Mutating a minibinder against a cupin barrel protein

The starting design was a 90-residue minibinder that laid its beta strands against the strands and loops of a Cupin 2 conserved barrel domain-containing protein from Dictyobacter alpinus. All structures and binding effects described here were predicted by computer, not measured in a laboratory.

Target sequence: MVEELKASDQSEAQLPHYMTLSDALALAQFEDTKPHVQLISEKDDVRVVLFSFKAGQRLRDHHTSHCIIVQSVQGDLVFSTSDCTARLRPGMVLQLDAHVVHGVVAQTDAIMLLMML

Starting binder: GLEFLKEKDIEELSVSYIEKNENGLYVFDFFLFVNGKLIVLNFEYNKEEKIVKAELRIGNKKTFIEMSSEEFEKFASQLKGAQYLYKKLQ

A model of the two together, with the target as the first chain:
């Protein structure tokens, strides 16, 4: 019996080794008490991390030795530093230098990509 | 508690600042990269009891760990950001 392959399974099996392809909306998972955090790709010290927030959930102020690029895939977030507060809506791209302390608060249920360089 | 995480295998990606929650516990988070995996640690420190509780997540698996502040200090001393954070808890 020939088993039908899901489009996602077949797409993964056919992708070249130099490429990954991820559906952030399909991968998103939410937790009741804290943001869900998952690594969705890593190659050559570049990492893509997916955060899923229920409204009101937050990431505490953090710093990292990596430059980061952050965008909302879905929903609205508030991104903050010591000097600045910025709304992050889908379509906006935020780049932050290494060592800058930052925090995030979800205004709605939200799905956020963080690319760590 | 966290002895299975050896120093040479750990990359410290991010360490949060310390907050005090409504129960008087100090809370902070580590994001580590170890052997191709993202490890998320959420800590609660009871300074009066000198007990650290941690929720550790690797992928979808959650593990709950309790340790003394001395055990935590030994683990944190391996990591520059965590070492700095522990000094602030003193």
């Amino acid at each position: 019996m020939v088993e039908e392959l899901k489009a996602s399974d077949q797409s993964e099996a056919q992708l070249p080794h130099y490429m990954t392809l991820s559906d952030a909306l399909a991968l998103a998972q939410f937790e009741d008490t804290k943001p869900h955090v998952q690594l969705i790709s890593e190659k050559d010290d570049v990492r893509v991390v997916l955060f899923s927030f229920k409204a009101g959930q937050r990431l505490r102020d953090h710093h990292t030795s990596h430059c980061i690029i952050v965008q909302s895939v879905q929903g609205d977030l508030v991104f903050s530093t010591s000097d600045c507060t910025a709304r992050l809506r889908p379509g906006m791209v935020l780049q932050l230098d290494a060592h800058v302390v930052h925090g995030v608060v979800a205004q709605t249920d939200a799905i956020m990509l963080l690319m760590m360089l | 508690g966290l002895e299975f995480l050896k120093e040479k295998d750990i990359e410290e990606l991010s360490v949060s600042y310390i907050e005090k929650n409504e129960n008087g516990l100090y809370v902070f988070d580590f994001f580590l990269f170890v052997n191709g995996k993202l490890i998320v640690l959420n800590f609660e420190y009871n300074k009066e009891e000198k007990i650290v509780k941690a929720e550790l997540r690797i992928g979808n698996k959650k593990t709950f760990i309790e340790m003394s502040s001395e055990e935590f200090e030994k683990f944190a001393s391996q990591l520059k950001g965590a070492q700095y954070l522990y000094k602030k808890l003193q």

The binder's first strand and following loop ran along target residues Asp61 to His66. Binder Phe31, Phe33 and Leu38 covered a largely hydrophobic patch including target Val37, Leu39 and Phe51, with salt bridges around it. Each step was compared with the reference, meaning the best design so far.

Step 1, p.Asp29Pro, made predicted affinity much lower. Binder Asp29, in the third strand, had formed a salt bridge with target Arg60, whereas proline rested against target Lys34. The binder shifted, losing hydrogen bonds to target Asp61, His63 and Thr64. Proline lacks both the charge and the backbone NH a strand uses, and either could have mattered.

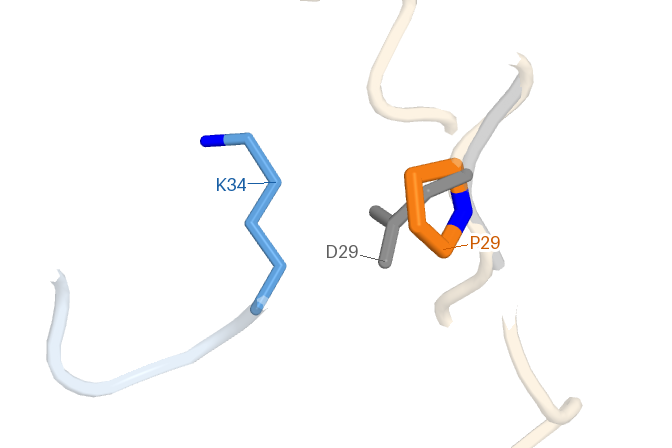
The p.Asp29Pro site near target Lys34, with the old binder overlaid on the new pose, the old side chain gray, the new one orange and target residues blue. Each close-up shows one of several predicted models, with close polar atoms joined by dashes; some don't hold up in repeat predictions, and the text doesn't count them.

Step 2, p.Glu19Arg + p.Lys62Arg, also gave much lower predicted affinity. Binder Glu19 had bridged target Arg58 and Arg60; its replacement hydrogen-bonded to the target's Thr33 backbone in a shifted pose. Binder position 62 lost its salt bridge to target Glu31. Repulsion among arginines is a plausible cause, though neither mutation was tested alone.

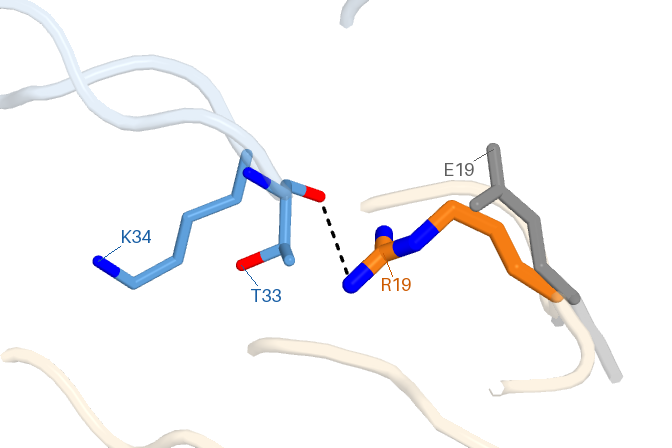
The p.Glu19Arg site with target Thr33 and Lys34, the old binder overlaid on the new pose.

With p.Phe31Val + p.Leu38Phe in step 3, predicted affinity fell steeply. Binder Phe31 had nestled against target Val37, Phe51 and His62, and Leu38 against target Gln38 and Leu39. Shrinking one while enlarging the other may have spoiled the fit, but the complex could not be modelled reliably enough to show new contacts.

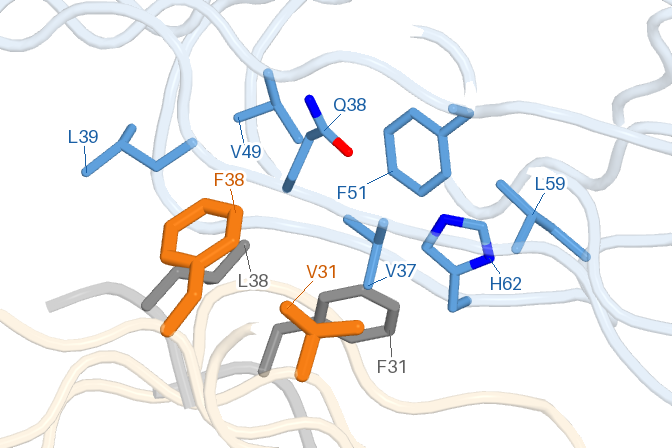
The p.Phe31Val + p.Leu38Phe sites with target Val37, Leu39, Phe51 and His62.

Step 4 brought p.Phe33Glu + p.Arg57Lys, and predicted affinity was lower. Binder Phe33 had lain against target Leu39, Glu42 and Arg47. Glutamate paired with Arg47 but left Leu39 and approached the like-charged Glu42. Binder Lys57 kept the salt bridge to target Glu31 and added hydrogen bonds, making the glutamate the likelier, though unproven, cause.

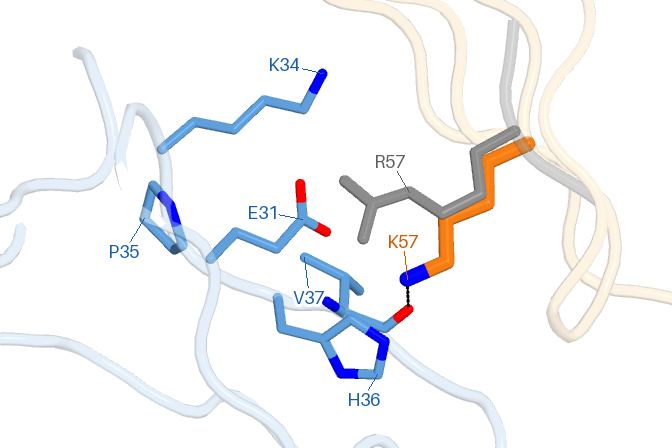
The p.Arg57Lys site with target Glu31, His36 and Val37.

Step 5, p.Leu13Ile + p.Phe33Tyr, left predicted affinity about the same. Binder Ile13 preserved leucine's backbone hydrogen bond to target Thr64 and its contact with target Met116. Tyrosine stayed against target Glu42 and Arg47, though not Leu39. These conservative swaps seemed tolerated, but the starting design remained the reference.

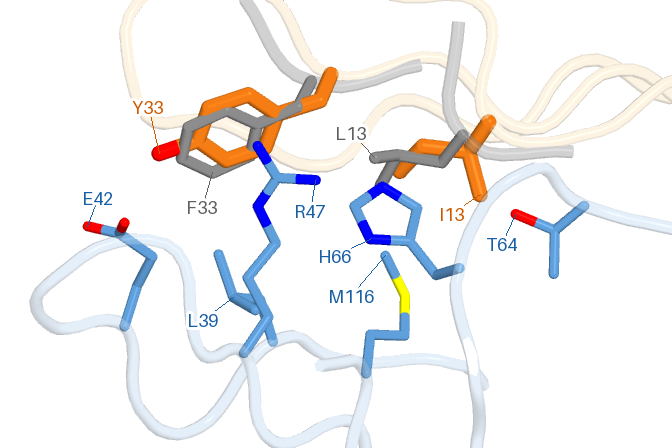
The p.Leu13Ile + p.Phe33Tyr sites with target Glu42, Arg47, Thr64 and Met116.

Predicted affinity was far lower after step 6, p.Leu38Pro. The leucine had reached from the binder's fourth strand to target Gln38 and Leu39, and the mutant yielded no trustworthy binding arrangement. Proline may have distorted the strand as well as removing that packing.

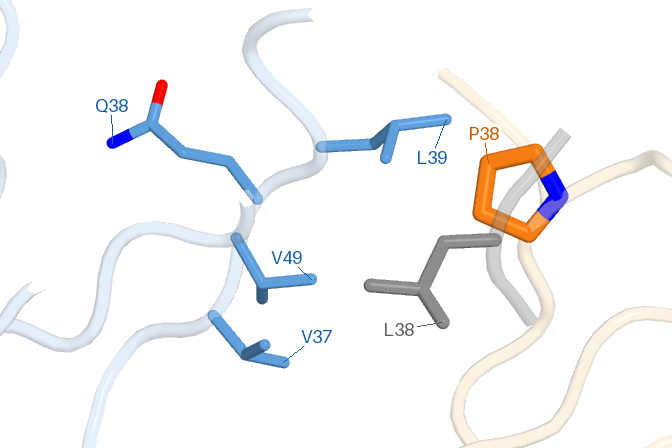
The p.Leu38Pro site with target Val37, Gln38, Leu39 and Val49.

In step 7, p.Leu13Val made no appreciable difference to predicted affinity. Valine still reached target Met116, and the backbone hydrogen bond moved from target Thr64 to Ser65. A shorter hydrophobic side chain apparently sufficed.

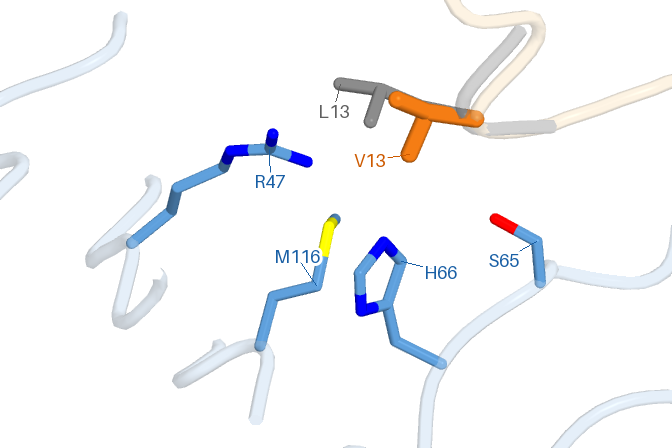
The p.Leu13Val site with target Ser65, His66 and Met116.

Step 8 introduced p.Asp29Ser, which lowered predicted affinity. Serine gave up the salt bridge to target Arg60 and lay against target Lys34, and the binder slid off its hydrogen bonds to target Asp61, His63 and Thr64. Since serine has an ordinary backbone, the missing carboxylate probably explained the shift seen with proline too.

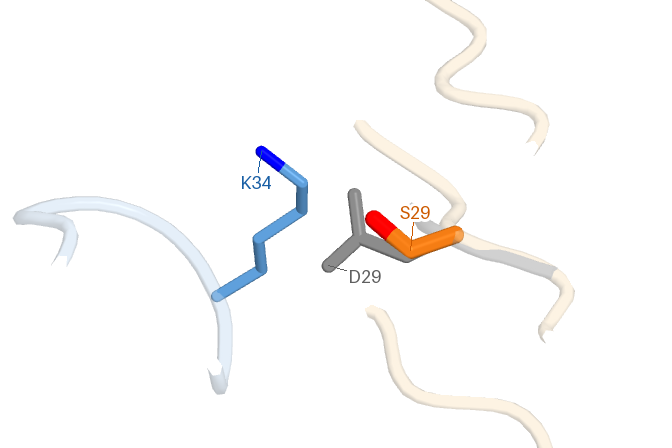
The p.Asp29Ser site near target Lys34, the old binder overlaid on the new pose.

For step 9, p.Leu13Ser, predicted affinity was essentially unchanged. Serine retained neither the Thr64 hydrogen bond nor the Met116 contact with the target, while neighbouring binder Glu12 picked up target His66. Together with the isoleucine and valine results, this suggested that the side chain at binder position 13 contributed little.

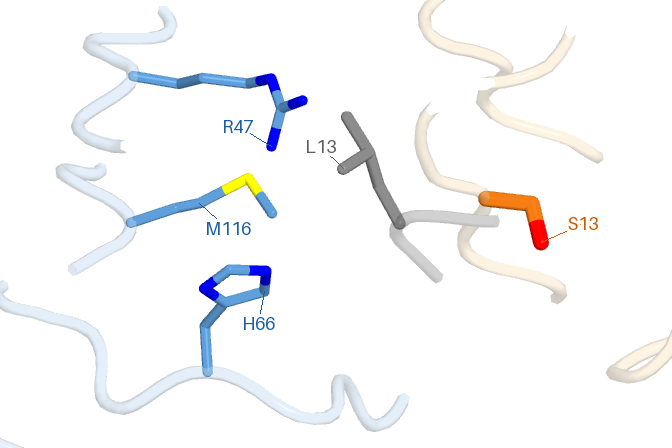
The p.Leu13Ser site with target Arg47, His66 and Met116.

Step 10, p.Tyr17Ala + p.Ala76Thr, gave higher predicted affinity. In the binder loop, alanine kept the backbone hydrogen bond to target Asp61 but shed tyrosine's contacts with Asp61 and Val101. Binder Val15 gained a hydrogen bond to target His63, so losing the ring may have let the loop settle. Helical position 76 made no lasting target contact either way, but a contribution cannot be excluded. Both mutations entered the reference.

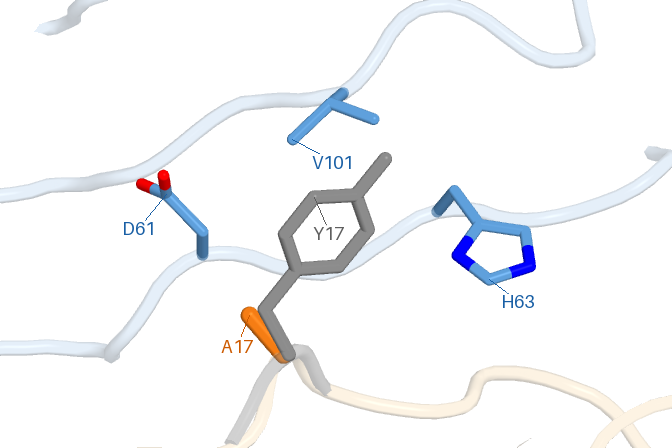
The p.Tyr17Ala site with target Asp61, His63 and Val101.

Step 11, p.Phe33Met + p.Asn42Asp, left predicted affinity level with the new reference. Methionine held on to target Leu39 and Arg47 but lost Glu42. Binder Asn42 had only grazed target Lys34, whereas aspartate formed salt bridges with it and target Arg60. One mutation may have offset the other, and neither was kept.

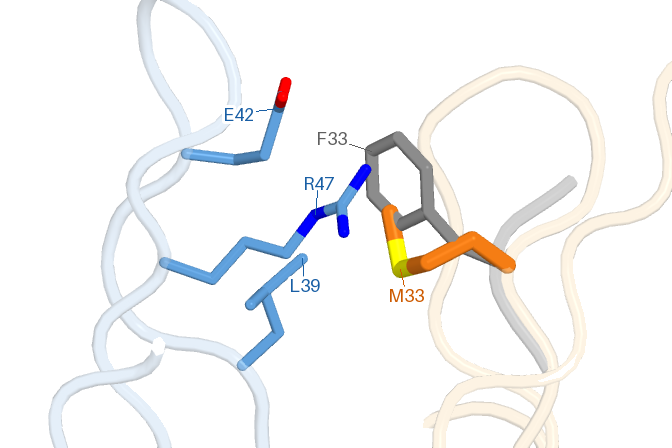
The p.Phe33Met site with target Leu39, Glu42 and Arg47.

Predicted affinity rose in step 12, with p.Asn35Lys. The asparagine, in a binder loop, had no persistent partner, and lysine merely brushed target Glu42. Binder Glu12 gained hydrogen bonds to target Ser65, while Leu13 lost its bond to target Thr64. Attraction to the acidic Glu42 might have helped, but the contacts offered no clear explanation. Lys35 was carried forward.

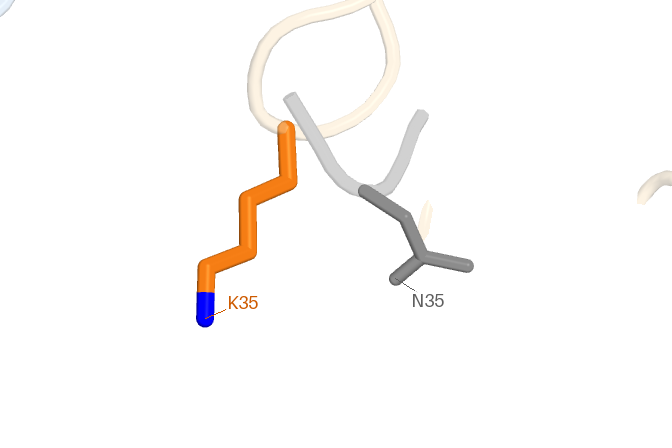
The p.Asn35Lys site, with no target residue near enough to draw.

Step 13 combined p.Glu11Asp + p.Phe33Tyr, with little change in predicted affinity. The shorter acid on the binder's first strand lost the salt bridge to target Arg47 and stayed near target Glu42. Tyrosine kept contact with target Arg47, Val49 and Met116, again losing Leu39. That salt bridge looked dispensable, and the reference stood.

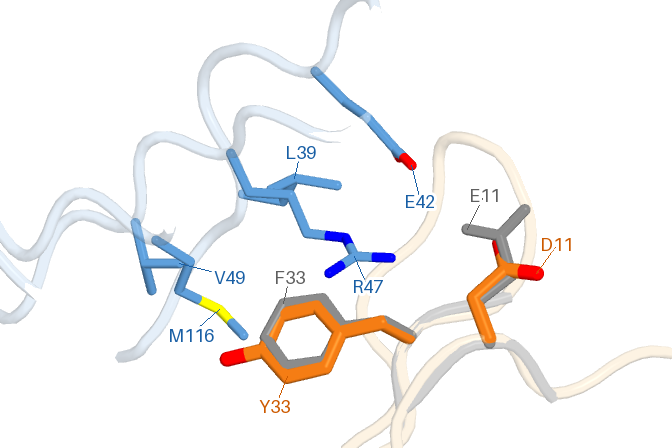
The p.Glu11Asp + p.Phe33Tyr sites with target Glu42, Arg47, Val49 and Met116.

Step 14, p.Glu11Lys + p.Lys62Glu, sent predicted affinity far lower. Binder Lys11 paired with target Asp45 but faced its former partner Arg47 with a like charge. Binder Lys62 had been in slight contact with target Glu31, and glutamate put acid beside acid. Binder Glu12 also lost its hold on target Ser65. Either charge reversal could have been responsible.

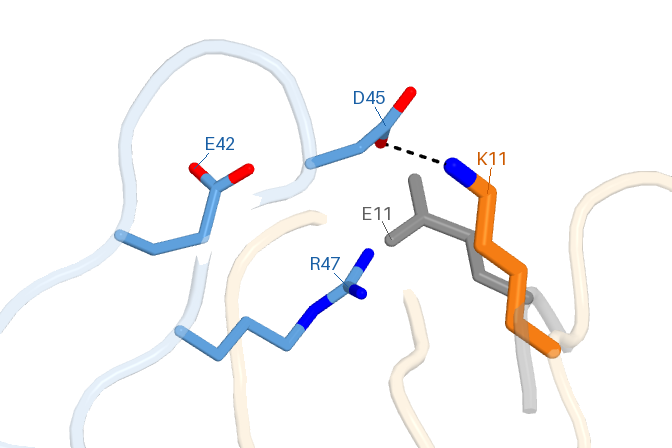
The p.Glu11Lys site with target Glu42, Asp45 and Arg47.

In step 15, p.Asp29Thr + p.Phe31Gln produced much lower predicted affinity. Threonine abandoned target Arg60 for Lys34, and the binder shifted, as with the other Asp29 replacements. Glutamine touched target Val37 but lost phenylalanine's contact with target Leu59. A polar amide on this hydrophobic patch may have compounded the lost salt bridge.

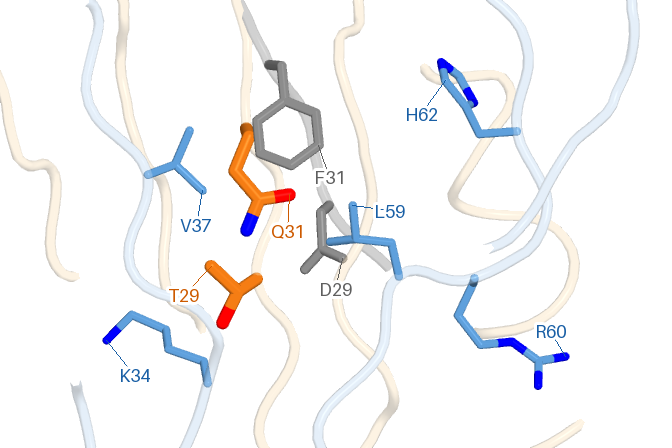
The p.Asp29Thr + p.Phe31Gln sites with target Lys34, Val37, Leu59 and Arg60.

Step 16 was p.Asn42Asp alone, and predicted affinity was higher. On the binder's fourth strand, a glancing contact with target Lys34 became a salt bridge, and binder Ser14 and Asp29 gained hydrogen bonds to target His62. An acid apparently suited this basic spot. Methionine may have masked the benefit in step 11, although that background also lacked Lys35. Asp42 joined the reference.

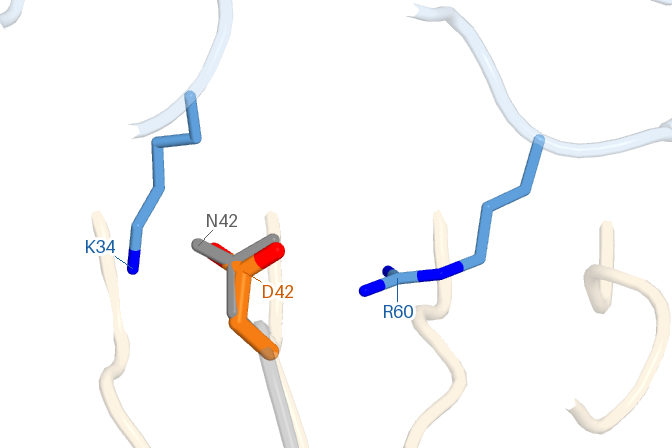
The p.Asn42Asp site with target Lys34 and Arg60.

The best design therefore carried p.Tyr17Ala + p.Asn35Lys + p.Asn42Asp + p.Ala76Thr. Its predicted affinity was much higher than the starting design's, and its interface was modelled with confidence.

Final binder: GLEFLKEKDIEELSVSAIEKNENGLYVFDFFLFVKGKLIVLDFEYNKEEKIVKAELRIGNKKTFIEMSSEEFEKFTSQLKGAQYLYKKLQ

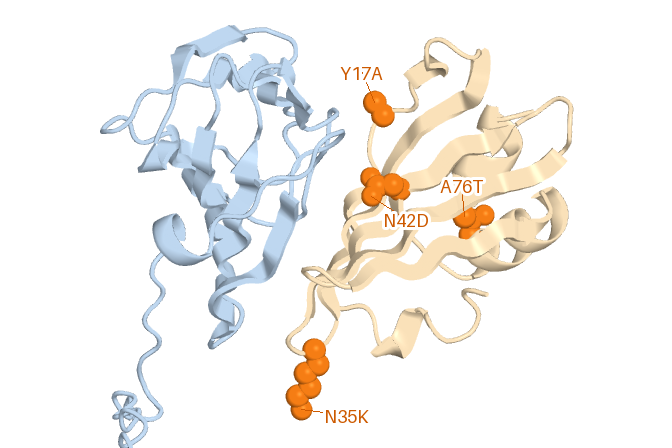
The whole final complex, with the target pale blue, the binder pale orange and the side chains changed from the start as orange spheres.

Overall, the predictions favored a binder with acids facing the target's Lys34, Arg58 and Arg60. Binder Asp29 had the clearest support, since every replacement came with a shifted pose. Asp42 helped, and Glu19 looked worth keeping, as did the basic binder residues 57 and 62 opposite target Glu31.

For packing, they favored retaining binder Phe31 against target Val37, Phe51, Leu59 and His62, although it was never mutated alone, and an aromatic at binder position 33 against target Arg47, Val49 and Met116. Binder position 17 needed no large side chain to hold its backbone bond to target Asp61, lysine was preferred to asparagine at 35, and 13 was permissive. They disfavored proline at strand positions 29 and 38 and, on the evidence of paired mutations, polar residues at 31, an acid at 33, and charge reversals that set like charges against each other.